Side-chain replacements in a minibinder against a DUF5615 domain-containing protein

This site sets acidic side chains, arginines and hydrophobic groups close together, so a binder has to cover nonpolar surface without stranding charges away from water. The target is a DUF5615 domain-containing protein from the Terrabacteria group, possibly just one domain of it, and the binder has 90 residues. Nothing here has been assayed: all structures and all effects on binding are model predictions.

Target sequence: MTIKFLADENFDHKTLAGLKRREPDLDIVPVQEVGLREVDDPQVLEWAAREERIVVTHDVSTFADFAYERVAAGLPMPGVIEIPESVPRSVVIDELILIAGASEPDDWENRVVYLPLR

Starting binder: MKEYKVDENGKYIFRVLKEKESEKRKAYDMDLLDKNGKVLRNVLLIEPKKPSLKGKFYFLTGKEGQNMPLIFSDPDKSIEEVLKEYLESL

The two are predicted to dock like this:
Amino acid sequence: MTIKFLADENFDHKTLAGLKRREPDLDIVPVQEVGLREVDDPQVLEWAAREERIVVTHDVSTFADFAYERVAAGLPMPGVIEIPESVPRSVVIDELILIAGASEPDDWENRVVYLPLR
Amino acid sequence: MKEYKVDENGKYIFRVLKEKESEKRKAYDMDLLDKNGKVLRNVLLIEPKKPSLKGKFYFLTGKEGQNMPLIFSDPDKSIEEVLKEYLESL
């Protein structure tokens, strides 16, 4: 019952580094490390579903539509966290650590959620 | 069935469909209904159990197309206060 994240290709590298410094045990992997470089959004979502990972992405335009299509089709969707580029890095780090410590994977099923949480 | 009515004008009802509990949190799966009983959306309220996370208050507000927002609670606030603040944020 551990929250696991999948960071989309454009996820900020400094944020990822900050997460690892603040919470070394946080389970977050970028798509580049799992062989998903340059794959389209539906393939990212399919892989995330198989691996039970919540996708974290800066893509606030079309990614959510693909996630909702999976839900409408009755396909597994472990969750998507949308992070507008305007959200400060420190806020993103704080809130992802909060999510990992305060929630369970089944809280995120079929949900697309935008940061900031506040 | 447990319900919360938190707005001054009585326009909305939160209806608890299910409670979930783990070592990390208690969660309330709710429907938000209008005064006519129409389900407007599903929401999830989360009460963290970890002491370092208590006292944190989070709303999750959906923009376009979101049907199931999450709400983190604040242990210094009642559930009614948290839900009222959520309605005011809409």

At the start, the binder's Lys20, Ser22, Lys24 and Arg25 face an acidic patch formed by the target's Glu104, Asp106 and Asp107. Its third and fourth strands lie against target residues including Leu98, Ala102, Arg111 and Val113. Replacements are always in the binder, and each mutant is built on and compared with the reference, the best design so far.

The first mutant has glutamate in place of Gln66, a fifth-strand residue that packs against the target's Tyr114. The replacement is predicted to be neutral. Glu66 finds no lasting partner, while the binder's Glu64 now rests on the target's Tyr68, perhaps offsetting the loss.

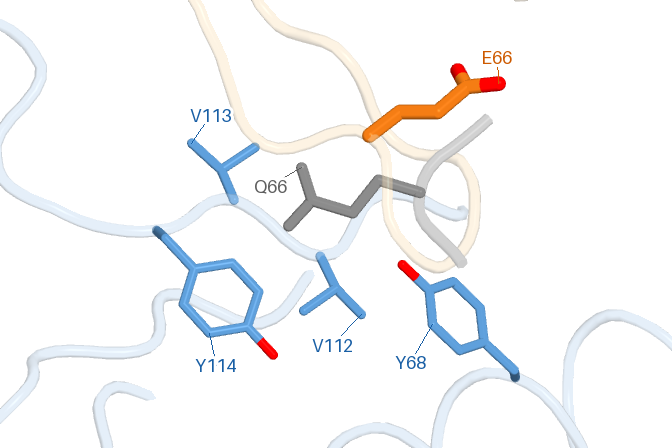
Glutamate in place of Gln66 near target Tyr68 and Tyr114, with the old side chain gray, the new one orange and target residues blue. Throughout, dashed lines are the polar contacts of just the one model drawn; the description keeps to bonds found in a majority of the models.

Arginine in place of Gln66 puts the opposite charge at the same position beside target Tyr114. The modelled interface is no better or worse. Arg66 only grazes target Tyr68, although the binder gains contacts elsewhere with the target's Ala102 and Arg111. Neither charge seems to offer an advantage here.

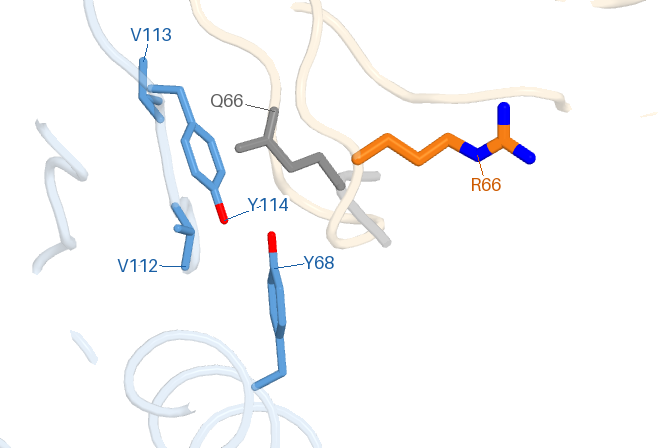
Arginine in place of Gln66, with target Tyr68, Val112, Val113 and Tyr114.

Next comes glutamate in place of Phe57, a fourth-strand residue with no consistent target contact. The predicted effect is neutral. Glu57 brushes the target's Arg118 without forming a salt bridge, so the charge probably earns little.

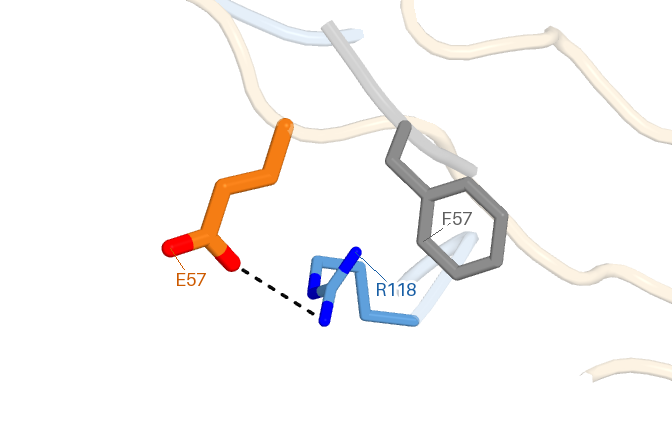
Glutamate in place of Phe57, with target Arg118.

Glutamate in place of Tyr58 removes a fourth-strand ring that lies against the target's Leu98 and Leu117. This is predicted to be neutral. Glu58 packs against target Arg118 instead, suggesting that the leucine contacts are either modest in value or compensated.

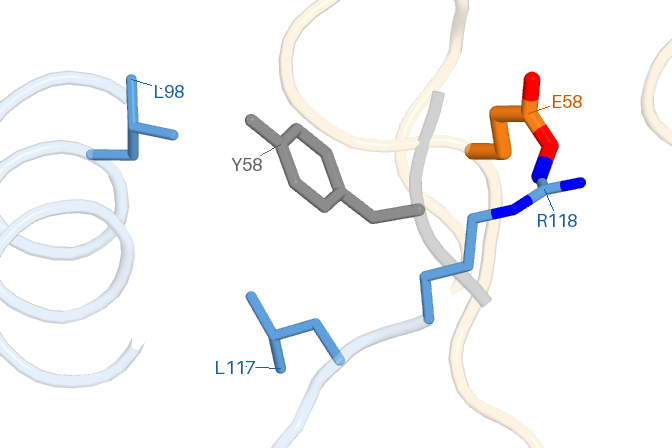
Glutamate in place of Tyr58, with target Leu98, Leu117 and Arg118.

Leucine in place of Gln66 makes the residue on target Tyr114 nonpolar. The modelled interface holds level. Leu66 settles on the target's Tyr68, apparently trading one tyrosine contact for another of similar worth.

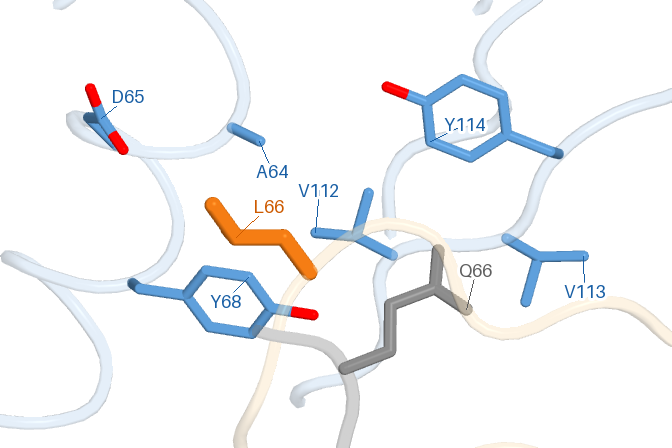
Leucine in place of Gln66, with target residues including Tyr68 and Tyr114.

Arginine in place of Phe59 alters a fourth-strand residue that has no stable hold on the target. The change is predicted to be neutral. Arg59 scarcely reaches target Leu117, so little seems to be gained or lost.

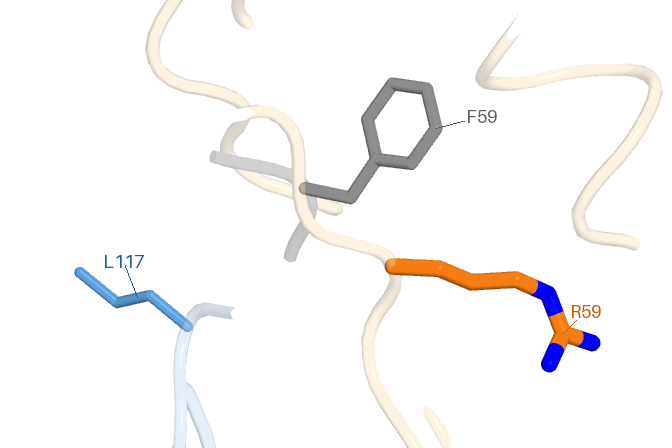
Arginine in place of Phe59, with target Leu117.

One mutant combines asparagine in place of Val43, phenylalanine in place of Ile46, and alanine in place of both Phe59 and Gly65. In the reference, Ile46 packs against target Asp107, Val43 and Gly65 skim target Arg111 and Tyr68 respectively, and Phe59 has no regular partner. The modelled interface deteriorates sharply. The binder can no longer be placed reliably, leaving no contacts to interpret. A ring at 46 might crowd the interface, but the replacements cannot be judged separately.

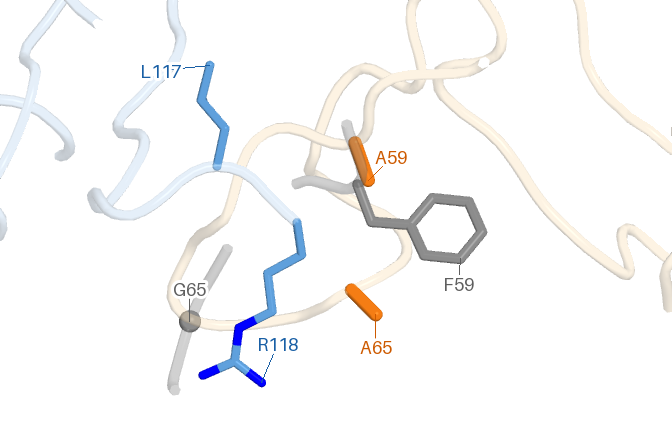
Alanine in place of Phe59 and Gly65, with target Leu117 and Arg118.

Arginine in place of Glu64 reverses the charge of a loop residue in light contact with target Tyr68. The prediction is neutral. Arg64 touches that ring just as lightly, and the binder's Asn67 picks up target Val113. Position 64 is probably too peripheral for its charge to matter.

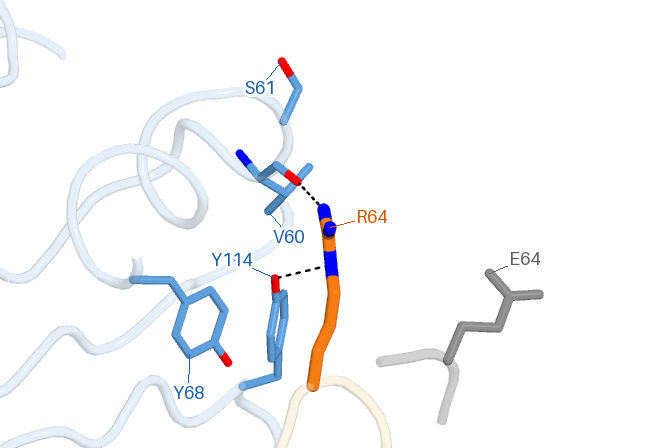
Arginine in place of Glu64, with target Tyr68 and Tyr114 and the old binder overlaid on the new pose.

Glutamate in place of Val43 adds an acid to the third strand, where valine only brushes target Arg111. Overall, the modelled interface is unchanged in quality. Glu43 makes no persistent contact. The binder loses its Lys24 salt bridge to target Glu104 and its Asn42 hydrogen bond to target Arg111, but new packing on target Ala102 and Arg118 may balance this.

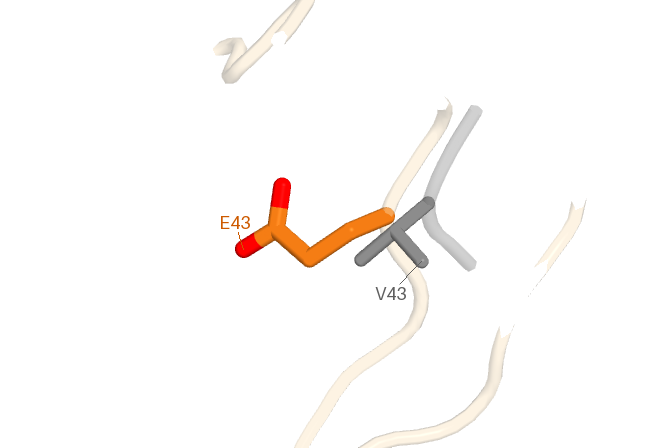
Glutamate in place of Val43, with no target residue near enough to draw.

Leucine in place of Pro48 changes a third-strand residue that sits on the target's Ala102. It is predicted to be deleterious, and the starting design remains the reference. Leu48 still meets Ala102, but the binder's Leu53 loses target Leu98. Proline's compact ring and restricted backbone may help position the loop that follows.

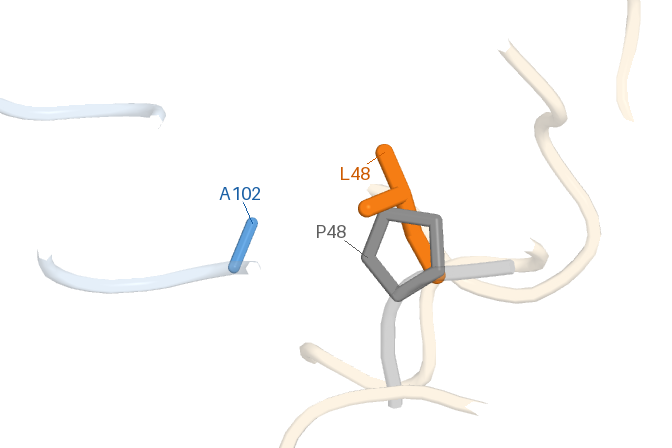
Leucine in place of Pro48, with target Ala102.

Another mutant carries lysine in place of Arg25, tyrosine in place of Ile46, asparagine in place of Gln66 and tyrosine in place of Leu70. Arg25 forms salt bridges with target Asp106 and Asp107 and packs on Ala102 and Glu104. Ile46 and Gln66 rest on target Asp107 and Tyr114 respectively, while Leu70 has no steady partner. The set is predicted to be strongly deleterious. No trustworthy pose emerges. Lysine cannot reproduce arginine's broad hydrogen-bonding head, and position 46 again has a ring, but neither explanation is tested alone.

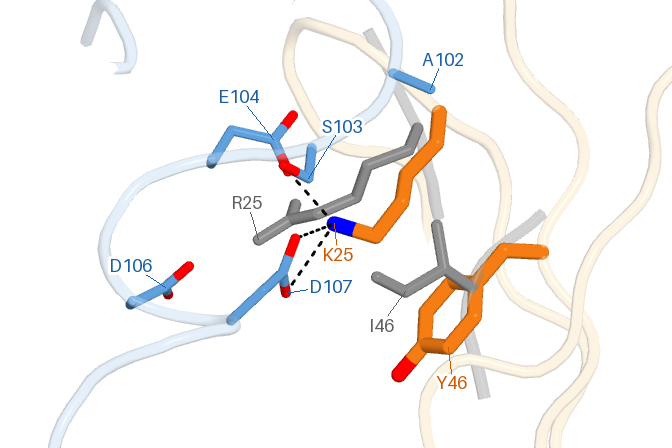
Lysine in place of Arg25 and tyrosine in place of Ile46, with target Ala102, Glu104, Asp106 and Asp107.

Histidine in place of Lys24 and asparagine in place of Arg25 come together with alanine in place of Leu44 and glutamine in place of Met68. The original lysine pairs with target Glu104 and hydrogen-bonds to the backbone of Ala100 and Ser103, and the arginine pairs with both target aspartates. Leu44 packs on target Asp107 and Arg111, while Met68 makes no regular contact.

The modelled interface deteriorates greatly. His24 and Asn25 make hydrogen bonds but no salt bridges, Ala44 hardly reaches target Arg111, and Gln68 skims the target's C-terminal residues. The binder's Lys20 also loses its bridge to target Asp107, and its Glu23 comes close to the like-charged target Glu104. Weaker charge pairing and lost packing plausibly both contribute.

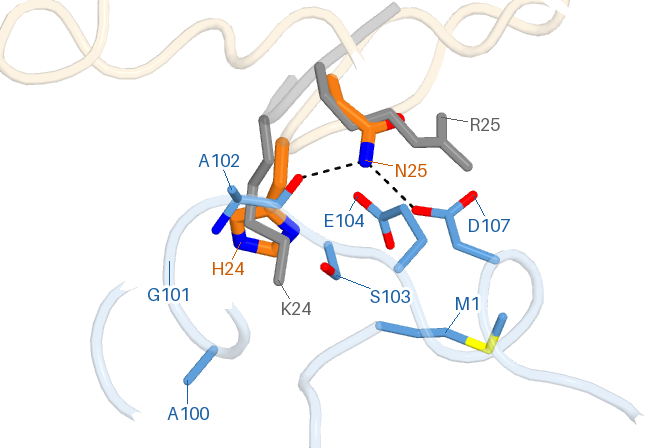
Histidine in place of Lys24 and asparagine in place of Arg25, with target residues including Ala102, Glu104 and Asp107.

The next mutant has phenylalanine in place of Arg41, asparagine in place of Glu64, tryptophan in place of Gln66 and aspartate in place of Pro69. Gln66 packs on target Tyr114 and Glu64 grazes target Tyr68, while the others have no consistent contact. The combination is predicted to be beneficial and becomes the reference. The contacts do not explain the gain: Phe41 and Trp66 have no steady partners, Asn64 still grazes Tyr68, and Asp69 only brushes target Leu117 and Arg118. Removing a proline might make the fifth strand more regular, but no single replacement can be credited.

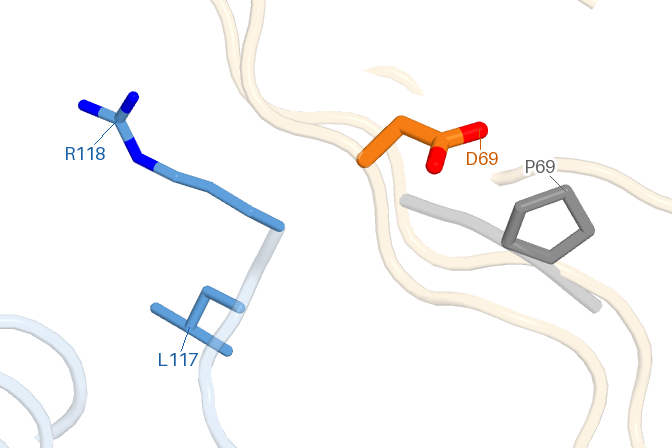
Aspartate in place of Pro69, with target Leu117 and Arg118 and the old binder overlaid on the new pose.

Glutamate in place of Lys20 reverses a first-strand charge that forms salt bridges with target Asp106 and Asp107. The predicted effect is severely deleterious. Glu20 has no lasting contact and the pose shifts, parting the binder's Arg25 from target Asp106 and its Asn42 from target Arg111. Repulsion from the aspartates is the likely cause.

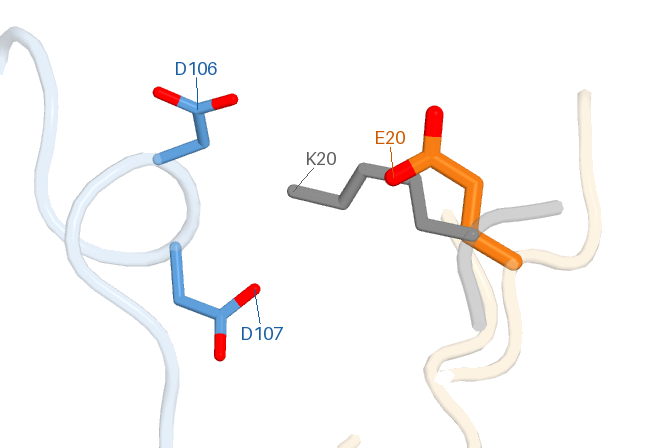
Glutamate in place of Lys20, with target Asp106 and Asp107.

Glutamate in place of Phe72 changes a fifth-strand residue with no persistent target contact. The modelled interface improves, and this mutant is the new reference. Glu72 has no steady partner either, but the binder's Asn67 now packs on target Arg118, its Met68 packs on target Ile99, and its Lys20 hydrogen-bonds to the backbone of target Asp106. The effect appears indirect, perhaps through how the fifth strand settles.

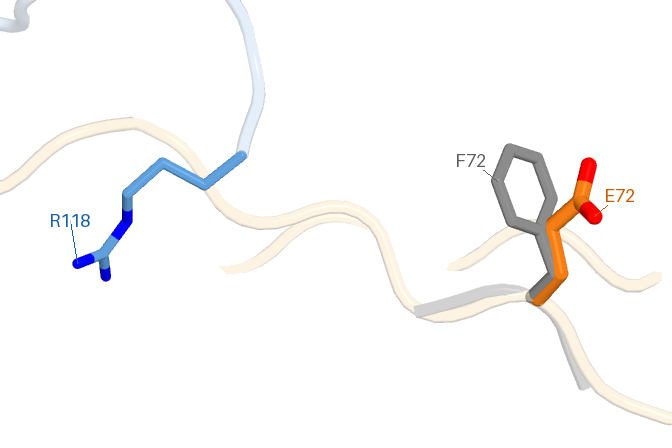
Glutamate in place of Phe72, with target Arg118.

Arginine in place of Lys20 keeps the positive charge facing target Asp106 and Asp107. It is predicted to be neutral, so lysine stays. Arg20 retains the salt bridges, though it lacks the hydrogen bond to the Asp106 backbone and approaches the like-charged target Arg111. Taken with the glutamate mutant, this suggests that charge matters more than exact shape here.

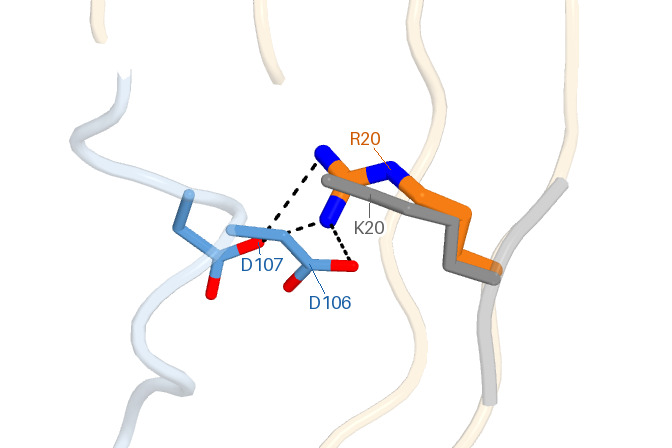
Arginine in place of Lys20, with target Asp106 and Asp107.

Glutamine in place of Leu44 introduces a polar group where the third strand packs on target Asp107 and Arg111. The modelled interface deteriorates badly. Gln44 only grazes Asp107, the pose moves, and the binder's Lys20 loses target Asp106. Leucine probably fits against the carbon portions of these charged residues and keeps nearby salt bridges aligned, a role that neither glutamine nor the earlier alanine appears to fill.

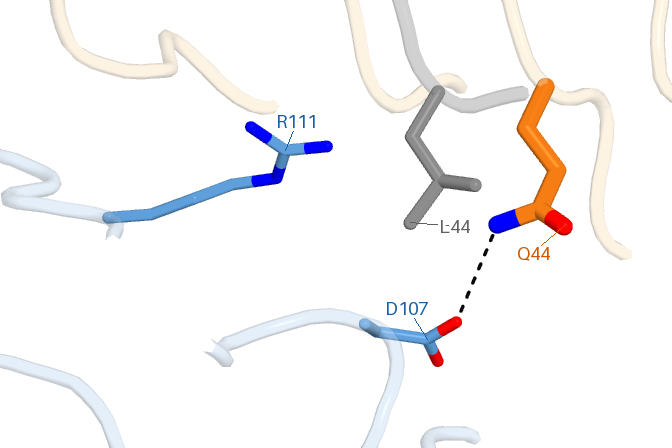
Glutamine in place of Leu44, with target Asp107 and Arg111.

Leucine in place of Met68 alters a fifth-strand residue that by now packs on target Ile99 and Leu117 and shares a backbone hydrogen bond with target Arg118. This is predicted to be beneficial and is carried into the reference. Leu68 keeps the backbone bond and Leu117, and exchanges Ile99 for target Leu115. Its branched, less flexible side chain may sit more snugly between the target's leucines.

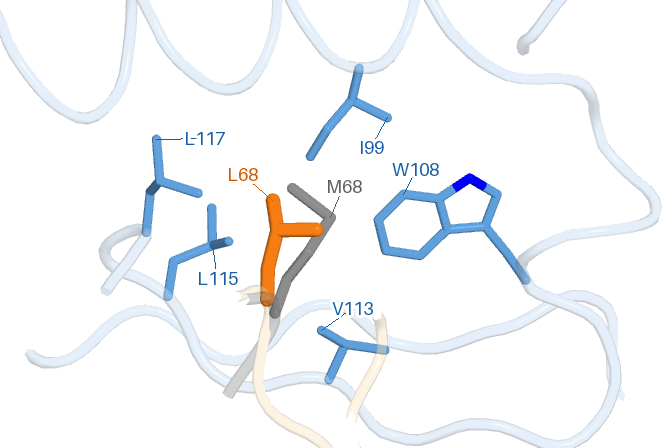
Leucine in place of Met68, with target residues including Ile99, Leu115 and Leu117.

A further mutant has phenylalanine in place of Trp66, histidine in place of Asn67, methionine in place of Leu68 and lysine in place of Asp76. In the reference, Trp66 now packs on target Arg111, Val112 and Val113, with backbone hydrogen bonds to Val112 and Tyr114. Asn67 rests on target Arg118, Leu68 lies against target Leu115 and Leu117 and bonds to the Arg118 backbone, and Asp76 has no regular partner.

The combination is predicted to be highly deleterious and is not kept. Phe66 has no stable contact, His67 moves onto target Val113 and Tyr114, and Met68 scarcely touches Val113. The backbone bonds disappear, as does the salt bridge from the binder's Asp69 to target Arg118. The fifth strand seems to lose its alignment. Undoing the leucine gain probably contributes, but the individual shares are unknown.

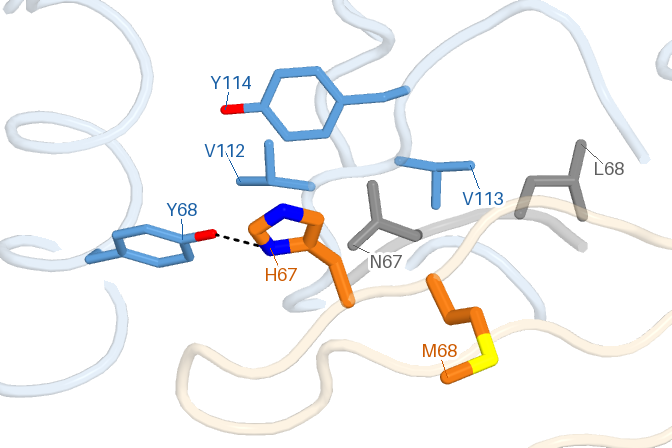
Methionine in place of Leu68 and histidine in place of Asn67, with target Tyr68, Val113 and Tyr114 and the old binder overlaid on the new pose.

The best design is therefore the mutant that introduced Leu68, which also carries Phe41, Asn64, Trp66, Asp69 and Glu72. Its interface is confidently modelled and is predicted to be far better than the starting one.

Final binder: MKEYKVDENGKYIFRVLKEKESEKRKAYDMDLLDKNGKVLFNVLLIEPKKPSLKGKFYFLTGKNGWNLDLIESDPDKSIEEVLKEYLESL

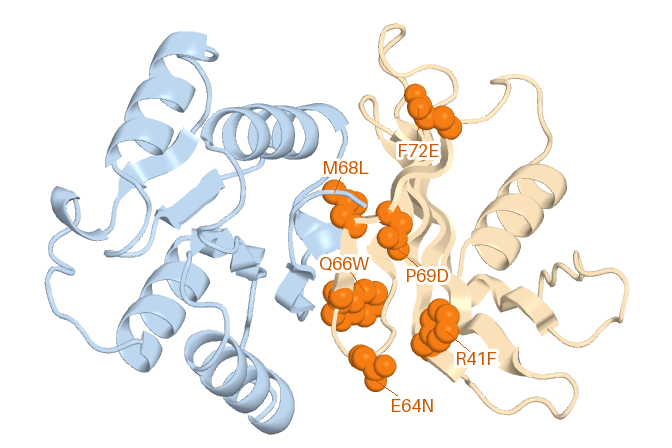
The final complex, with the target pale blue, the binder pale orange and side chains that differ from the start as orange spheres.

Against the target's acidic patch, the predictions favor positive charge: lysine or arginine at binder position 20, supported by Lys24 and Arg25, which were replaced only in combination. Beside these they favor leucine at 44 and proline at 48. Along the target's C-terminal stretch, from Arg111 to Arg118, they favor a strand that makes backbone hydrogen bonds, with leucine at 68 against the target's leucines. Trp66, Asn67, Asp69 and Leu70 complete that surface, although their individual worth is unresolved, and glutamate at 72 is preferred to phenylalanine despite making no steady contact.

The predictions argue against an acid at 20, glutamine at 44 and leucine at 48, and more tentatively against an aromatic ring at 46. On the starting design, the single replacements at 43, 57, 58, 59, 64 and 66 are all predicted to be neutral, so a charge or a light contact there is not expected to be enough by itself.